Researcher: The target is a fungal exonuclease domain-containing protein, possibly just one domain of it: MPESVSREPLVWIDCEMTGLDYENDSILSIACFVTDYDLNVLDEEGYEVVIHHDKALLDKMDEWCTKHHEASGLTKAAMTSSTTHEQAAEGLLAYIKRFVPERKKALLAGNTVHADRAFLRRPPYQMVTKHLHHRILDVSALKEAARRWAPKEVLKKTPRKLALHEARQDILESIAEAKFYRDVFFKPSKAPEPEPATKPVAATEPTALTEATAATEPKKDS

The starting design is a 65-residue minibinder: MRERFYELVALIEARLDELRKDEGVDEKEFNKFEFYFLRVRNYSDPDDPGAVELLEILLKKLRQM

Here is the predicted structure of the unmutated complex.
Amino acid sequence: MPESVSREPLVWIDCEMTGLDYENDSILSIACFVTDYDLNVLDEEGYEVVIHHDKALLDKMDEWCTKHHEASGLTKAAMTSSTTHEQAAEGLLAYIKRFVPERKKALLAGNTVHADRAFLRRPPYQMVTKHLHHRILDVSALKEAARRWAPKEVLKKTPRKLALHEARQDILESIAEAKFYRDVFFKPSKAPEPEPATKPVAATEPTALTEATAATEPKKDS
Amino acid sequence: MRERFYELVALIEARLDELRKDEGVDEKEFNKFEFYFLRVRNYSDPDDPGAVELLEILLKKLRQM
């Protein structure tokens, strides 16, 4: 059980939704990890919840969302879940506070995470966004900067994705992408980092949890 | 499957470029389909038949705009 507060923590959240209209669509699932300053995941299990939705609401999704969420199994999981939005928000906040009890210290992080934040600012999830700093760290912004200004040879080395259709894995891949951009564009001199000895392969970083480093990033291929 | 994936990505990118120049396009629909596209392009496995199927749906929708 992690007991320390990291310098410069990030709270990584990925939501799956019934659509992109934060006023009329709903959060189907939430996954969360917390990282320290060095982008080490503080708890490899993370937090994940699927929120109950009635079939009638799910049937309003467009063709793309319907196909996507059926393929991932999320539609069925949402119908069978007993978790309410309030329970999900309370669980998420409690999870974050285990690592970052201080208000306004951690930034929300993720991929295109402003879209997730728009949903998380509505009841009952505003309890979470009120705990977080108002700034975000959005990997998609770094990706767009790299696309515009990085050499093509560097872009070919961006970590590759796994087709797992799982929100936890999506977050771990976003963290790996952030590590890639940090290492290539932001660290001015290289100190040897202790790589997890288990990590060359694609994606996961199955390292002992307490305070060890991890990450998956699997990049791949050429 | 991988070849089709990248073929679809290229077709969708070209269509999105056309639509960006079209002042009559439905902005809500454009932003929605671009968002879905970027998720698949950036995070799906090119060998996954489900990813290819999602891209087929997107290309069809974008061509109807």
């Amino acid at each position: 059980m992690p007991e320390s507060v990291s310098r410069e923590p990030l709270v990584w959240i990925d939501c799956e939704m019934t659509g992109l209209d934060y006023e009329n669509d709903s959060i189907l699932s939430i996954a969360c990890f917390v990282t320290d300053y060095d982008l080490n995941v503080l708890d490899e299990e993370g937090y994940e919840v699927v929120i109950h939705h009635d079939k009638a609401l799910l049937d309003k999704m467009d063709e793309w969302c319907t196909k996507h969420h059926e393929a991932s199994g999320l539609t069925k999981a949402a119908m069978t879940s007993s978790t309410t939005h309030e329970q999900a928000a309370e669980g998420l906040l409690a999870y974050i506070k285990r690592f970052v009890p201080e208000r306004k210290k951690a930034l929300l992080a993720g991929n295109t995470v402003h879209a997730d934040r728009a949903f998380l600012r509505r009841p009952p999830y505003q309890m979470v966004t009120k705990h977080l700093h108002h700034r975000i760290l959005d990997v998609s912004a770094l990706k767009e900067a790299a696309r515009r200004w990085a050499p093509k040879e560097v872009l070919k080395k961006t970590p590759r994705k796994l087709a797992l259709h799982e929100a936890r894995q999506d977050i771990l891949e976003s963290i790996a992408e952030a590590k890639f951009y940090r290492d290539v564009f932001f660290k001015p001199s290289k100190a040897p980092e202790p790589e997890p000895a288990t990590k060359p392969v694609a994606a996961t970083e199955p390292t002992a949890l307490t305070e060890a480093t991890a990450a998956t990033e699997p990049k791949k291929d050429s | 499957m991988r070849e089709r994936f990248y073929e679809l990505v290229a077709l969708i990118e070209a269509r999105l470029d056309e639509l960006r120049k079209d002042e009559g396009v439905d902005e809500k629909e454009f932003n929605k389909f671009e968002f879905y596209f970027l998720r698949v392009r950036n995070y799906s496995d090119p060998d996954d038949p489900g990813a290819v199927e999602l891209l087929e749906i997107l290309l069809k929708k974008l061509r109807q705009m």

Where do they meet?

Modeller: Mainly along binder helices 2 and 3. They face the target's helical W64, K67 and H68, its loop residues L20, N111, K161 and H165, and its acidic E16, D62 and E63. All structures and binding effects here are predicted, and none is an experimental result.

Researcher: The first round is L54→F, in binder helix 3. What happens?

Modeller: Predicted binding is weaker. The leucine rests against target W64, K67 and H68, whereas the phenylalanine variant cannot be placed reliably. Both side chains are hydrophobic, so leucine's smaller size or more adaptable shape may suit this patch better. The starting design remains the current lead.

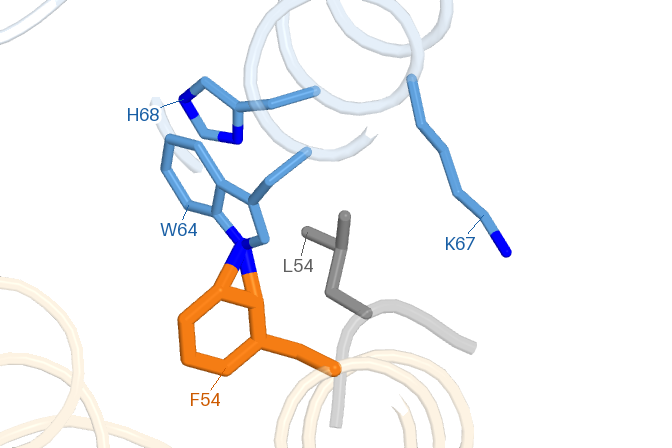
L54→F beside target W64, K67 and H68, with the old side chain gray, the new one orange and target residues blue. These views use one predicted model apiece and draw its polar contacts as dashes; the description keeps to bonds found in a majority of the models.

Researcher: What about its neighbour, with E53→D?

Modeller: Predicted affinity is essentially unchanged, and the edit is not kept. Aspartate is shorter but still negative, preserving both the packing and the salt bridge with target K67. Elsewhere, binder Y43 loses contact with target K161 at no evident cost.

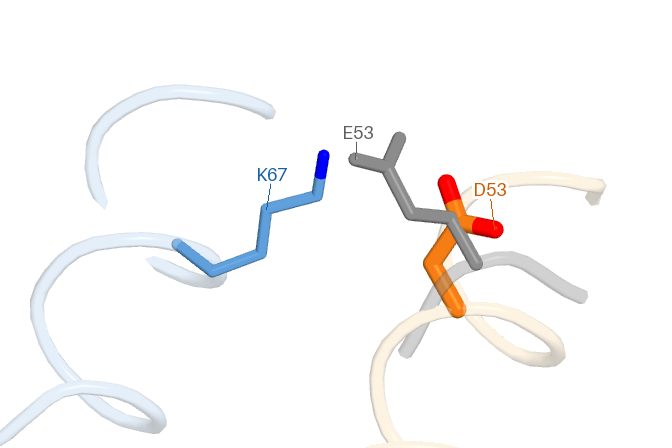
E53→D with target K67.

Researcher: And F33→Y, in helix 2?

Modeller: This is predicted to strengthen binding, and the variant becomes the current lead. Tyrosine adds a hydroxyl, but neither ring touches the target steadily. A salt bridge appears between binder K60 and target E63, so the benefit may be indirect.

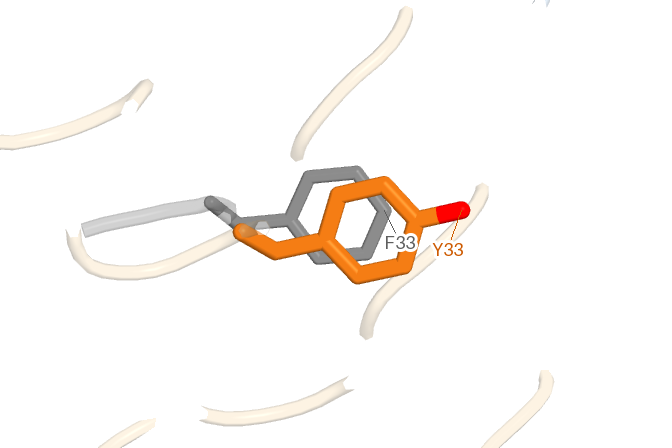
F33→Y, with no target residue close enough to be drawn.

Researcher: How does L54→F fare with Y33 in place?

Modeller: Predicted binding is much weaker, so leucine stays. Its packing against target W64, K67 and H68 again gives way to an uncertain binding arrangement. The gain from Y33 apparently does nothing to accommodate the larger ring.

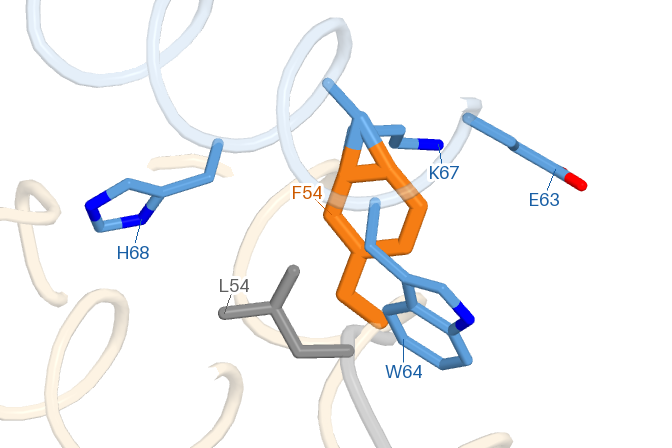
L54→F among target E63, W64, K67 and H68.

Researcher: Next is F35→S/K60→M, in helices 2 and 3.

Modeller: Predicted affinity decreases. F35 covers target L20, T112 and A115, while the small, polar serine only grazes L20. Neutral methionine cannot keep K60's salt bridge and hardly reaches target E63. Binder Y36 gains packing and a hydrogen bond with target D62, but binder K32 slips off L20. Either edit could be responsible, and neither is kept.

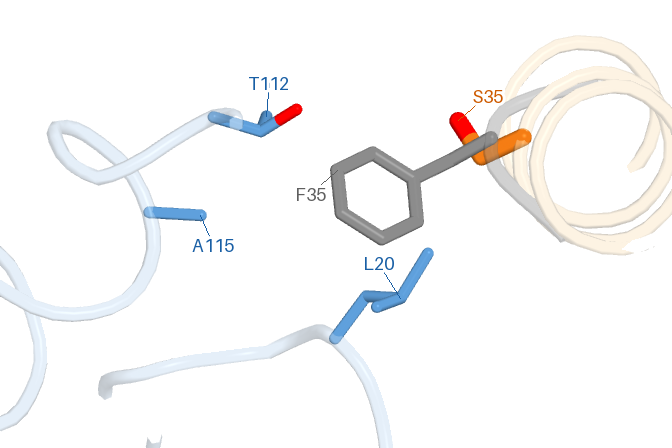
F35→S with target L20, T112 and A115.

Researcher: What does K32→H/E53→R do, across the same helices?

Modeller: It is predicted to weaken binding greatly. In the current lead, K32 lies against target L20 and pairs with D62, while E53 pairs with target K67. The variant has no dependable pose. Shorter, mostly neutral histidine would probably lose one salt bridge, and arginine would put positive charge beside K67, but their effects cannot be separated.

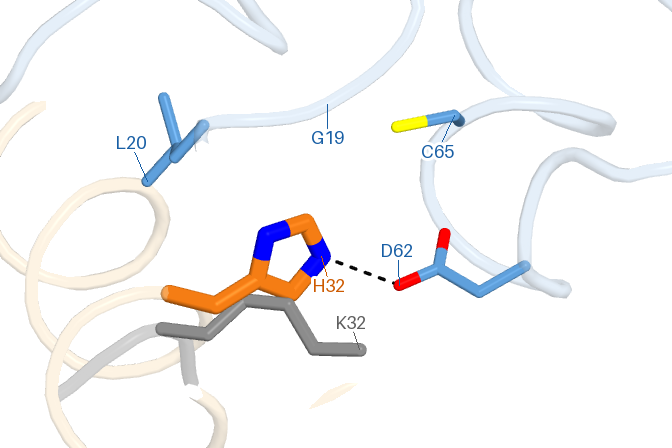
K32→H near target G19, L20, D62 and C65.

Researcher: And F35→D/L54→V?

Modeller: Predicted affinity decreases sharply, and the new contacts are unclear. Aspartate would bring a charge to the largely nonpolar surface of target L20, T112 and A115. Valine, shorter than leucine and less suited to helices, may fall short of target W64, K67 and H68. The pair is set aside.

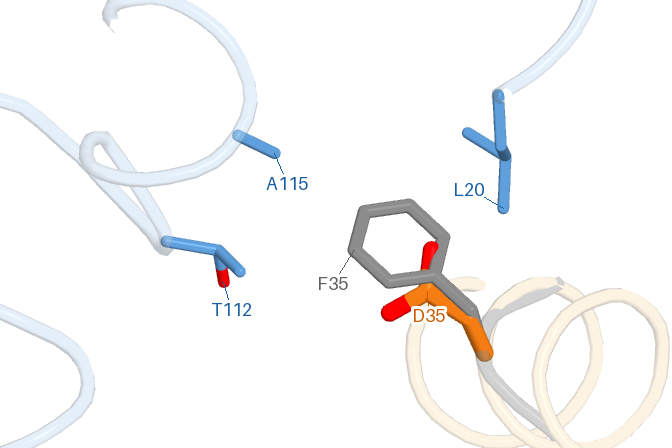
F35→D near target L20, T112 and A115, with the variant laid onto the earlier design's pose.

Researcher: The next round pairs helices 2 and 3 through Y43→A/I57→M.

Modeller: Predicted binding is far weaker, with no trustworthy placement. Y43 hydrogen-bonds to target N111 and lies against N111, K143 and K161, using a hydroxyl and ring that alanine lacks. I57 nestles against target E63, W64 and K67, where flexible methionine might sit less firmly. Either or both could matter.

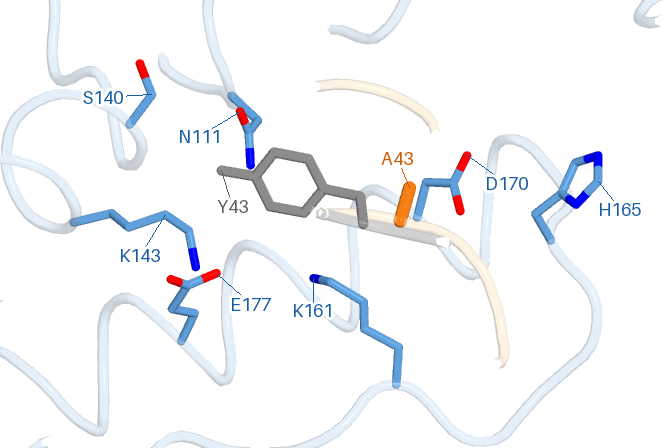
Y43→A amid target residues including N111, K143 and K161.

Researcher: What about the charge reversals R2→E/K60→E?

Modeller: Together they are predicted to weaken binding. R2, in helix 1, has no lasting target contact, while K60 forms a salt bridge with target E63. Glutamate at 60 could turn that attraction into repulsion, though the variant's pose is uncertain and position 2 may contribute.

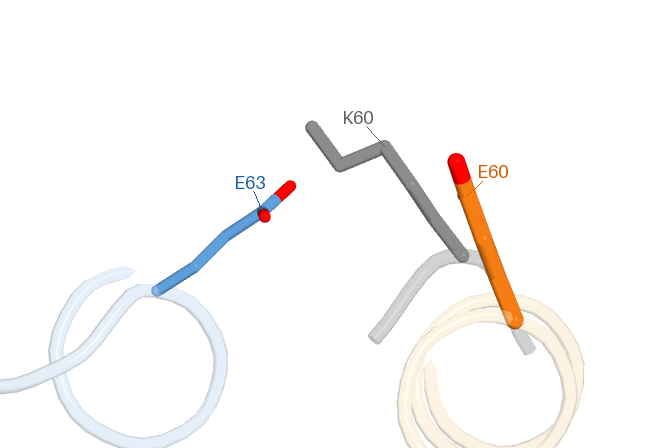
K60→E beside target E63.

Researcher: And R39→F alone, in helix 2?

Modeller: Predicted affinity decreases, so arginine stays. It forms a salt bridge with target E16, whereas phenylalanine leans against target W64 and H68. A wholly nonpolar side chain may be a poorer match for a spot bordered by both acidic and aromatic groups.

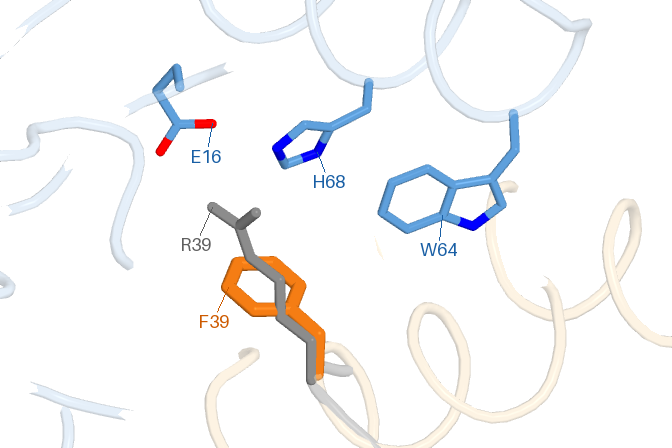
R39→F with target E16, W64 and H68.

Researcher: What comes of S44→M/L58→V, in the loop after helix 2 and in helix 3?

Modeller: Predicted binding is much stronger, and both edits join Y33 in the current lead. Serine has no steady target contact, and methionine only brushes target K161 and H165. Valine touches target W64 less than leucine does. Elsewhere, binder Y36 gains packing and a hydrogen bond with target D62, and binder R39 meets target H68. The binder may settle better overall, but the edited residues' contacts do not explain so large a gain, and neither edit can take sole credit.

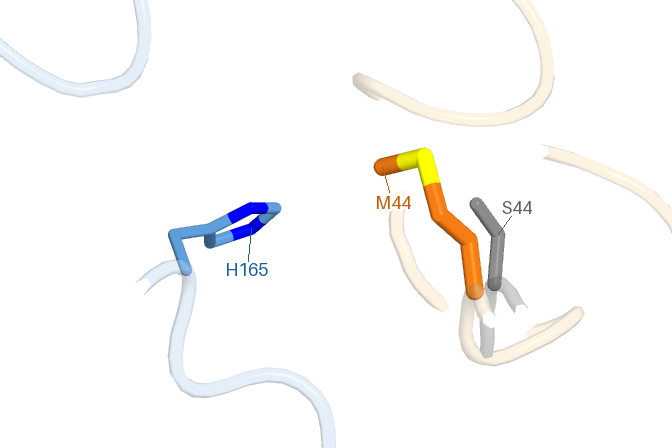
S44→M near target H165.

Researcher: From there, what does L54→V/K61→I do in helix 3?

Modeller: Predicted affinity decreases steeply, and the complex cannot be modelled with confidence. Valine would reach less far toward target W64, K67 and H68, while isoleucine cannot replace K61's salt bridge with target E63. Both V54 variants fare badly, though each carries another edit.

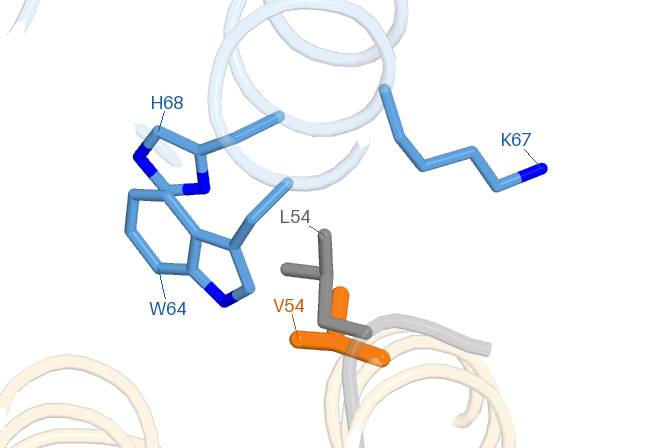
L54→V facing target W64, K67 and H68.

Researcher: How about Y33→A/Y36→F, both in helix 2?

Modeller: The pair is predicted to weaken binding severely, leaving the pose unresolved. Y33 now skims target D62 and W64. Y36 sits against target L20, D62, W64 and C65 and hydrogen-bonds to D62. Phenylalanine lacks the hydroxyl for that bond, while alanine at 33 removes a ring that may support nearby side chains. Either loss could count.

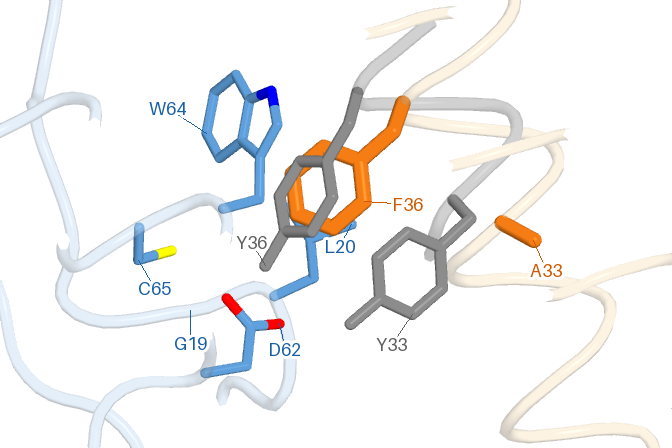
Y33→A/Y36→F with target G19, L20, D62, W64 and C65.

Researcher: And K32→Q/D48→N, in helix 2 and the following loop?

Modeller: Predicted binding is weaker with these neutral amides. Glutamine still touches target L20, but the salt bridge to D62 becomes a hydrogen bond. Asparagine keeps the hydrogen bond to target H165 but loses packing against A163. Binder Y33 gains a hydrogen bond to D62, while binder N42 loses its backbone hydrogen bond to target K161 and binder K61 its salt bridge to target E63. The cost may be spread across the interface.

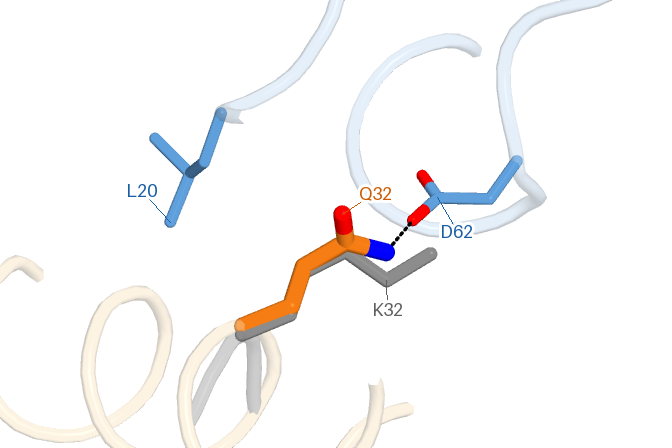
K32→Q beside target L20 and D62.

Researcher: Next comes N42→D/G50→V, in helices 2 and 3.

Modeller: Predicted affinity increases, and both edits enter the current lead. Aspartate trades the backbone hydrogen bond with target K161 for packing against K143. Valine reaches target A71, where glycine has no steady contact, although binder R39 leaves target H68. Added hydrophobic contact and an acid near lysine could each help, but neither edit is tested alone.

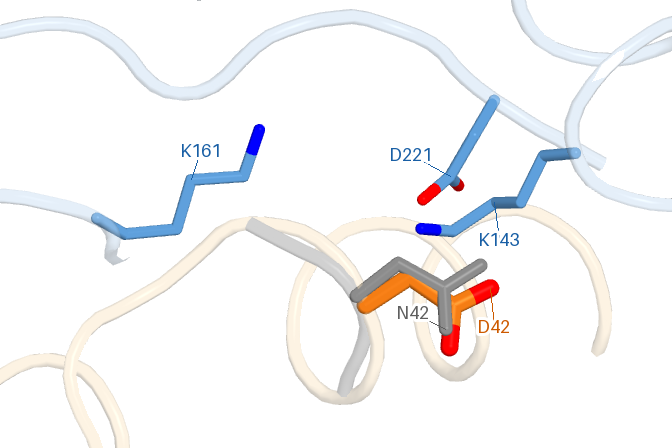
N42→D with target K143, K161 and D221.

Researcher: What about L38→K, in helix 2?

Modeller: Predicted binding stays about the same, and leucine is retained. Neither side chain engages the target consistently, which may be why the added charge makes little difference.

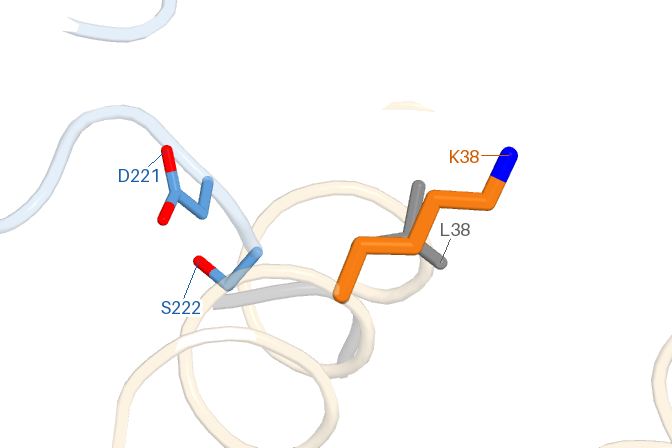
L38→K near target D221 and S222.

Researcher: And Y43→D/L54→F?

Modeller: Predicted binding is far weaker. Aspartate forms a salt bridge with target K161 but gives up tyrosine's packing and its hydrogen bond to N111. Here F54 does contact target W64, K67 and H68, so the ring can be accommodated. However, binder V50 loses target A71, and binder R2 approaches the like-charged target R160. Since L54→F is unfavorable alone in earlier designs, D43 cannot take all the blame.

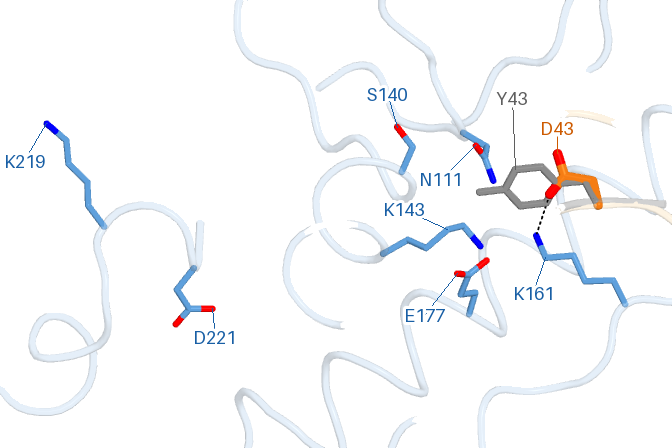
Y43→D amid target residues including N111, K143 and K161.

Researcher: What does R39→Y do?

Modeller: Predicted affinity is about level, so the current lead stands. Tyrosine exchanges the salt bridge with target E16 for packing against W64 and H68. Binder L54 gains a backbone hydrogen bond to W64, and binder R2 nears target R160. The salt bridge thus seems replaceable. Tyrosine's polar hydroxyl may explain why it fares better than phenylalanine, though the two edits are made on different designs.

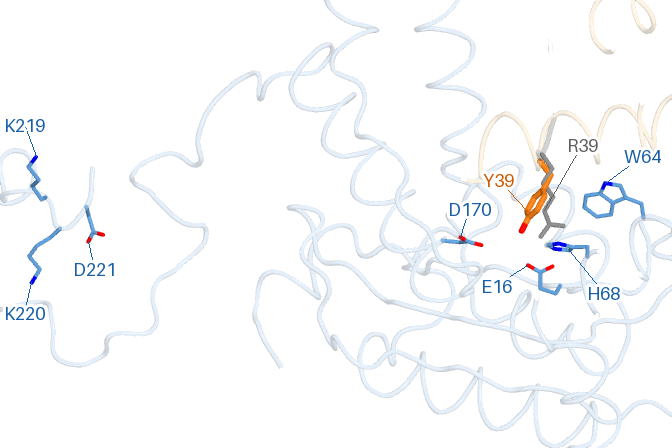
R39→Y with target residues including E16, W64 and H68.

Researcher: Which design is best overall?

Modeller: The one carrying F33→Y/N42→D/S44→M/G50→V/L58→V. Its interface is confidently modelled, and its predicted binding is much stronger than the starting design's. Its sequence is: MRERFYELVALIEARLDELRKDEGVDEKEFNKYEFYFLRVRDYMDPDDPVAVELLEIVLKKLRQM

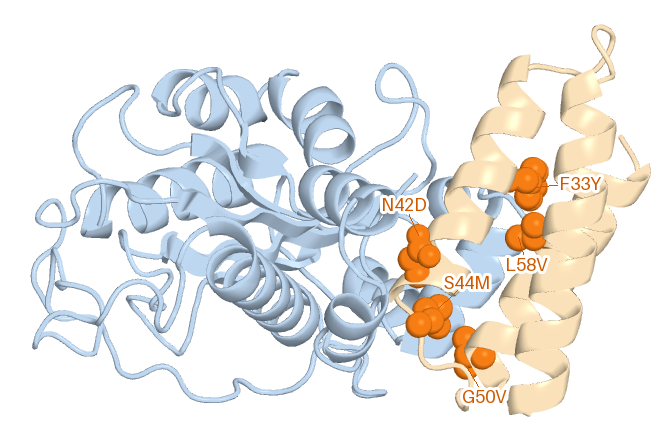
The final complex, with the target pale blue, the binder pale orange and side chains that differ from the start as orange spheres.

Researcher: So what does this target want from a binder?

Modeller: The predictions favor a hydrophobic centre, with binder F35 and Y36 around target L20, and binder Y36, V40, L54 and I57 against target W64. Leucine over phenylalanine at 54 is the clearest preference. Tyrosines at 36 and 43 combine packing with hydrogen bonds to target D62 and N111, though their support comes from paired edits.

Around that centre, the predictions favor complementary charges: binder K28 with target D21, K32 with D62, E53 with K67, and K60 and K61 with E63. Binder position 53 also accepts aspartate, and 39 accepts arginine or tyrosine. Y33 is favored individually, while M44 with V58 and D42 with V50 are favored as pairs.

They argue against phenylalanine at 39 or 54 and, less separably, against shrinking the side chains at 35, 43 or 54, removing the hydroxyl at 36, or neutralizing or reversing the charges facing target D62, E63 and K67.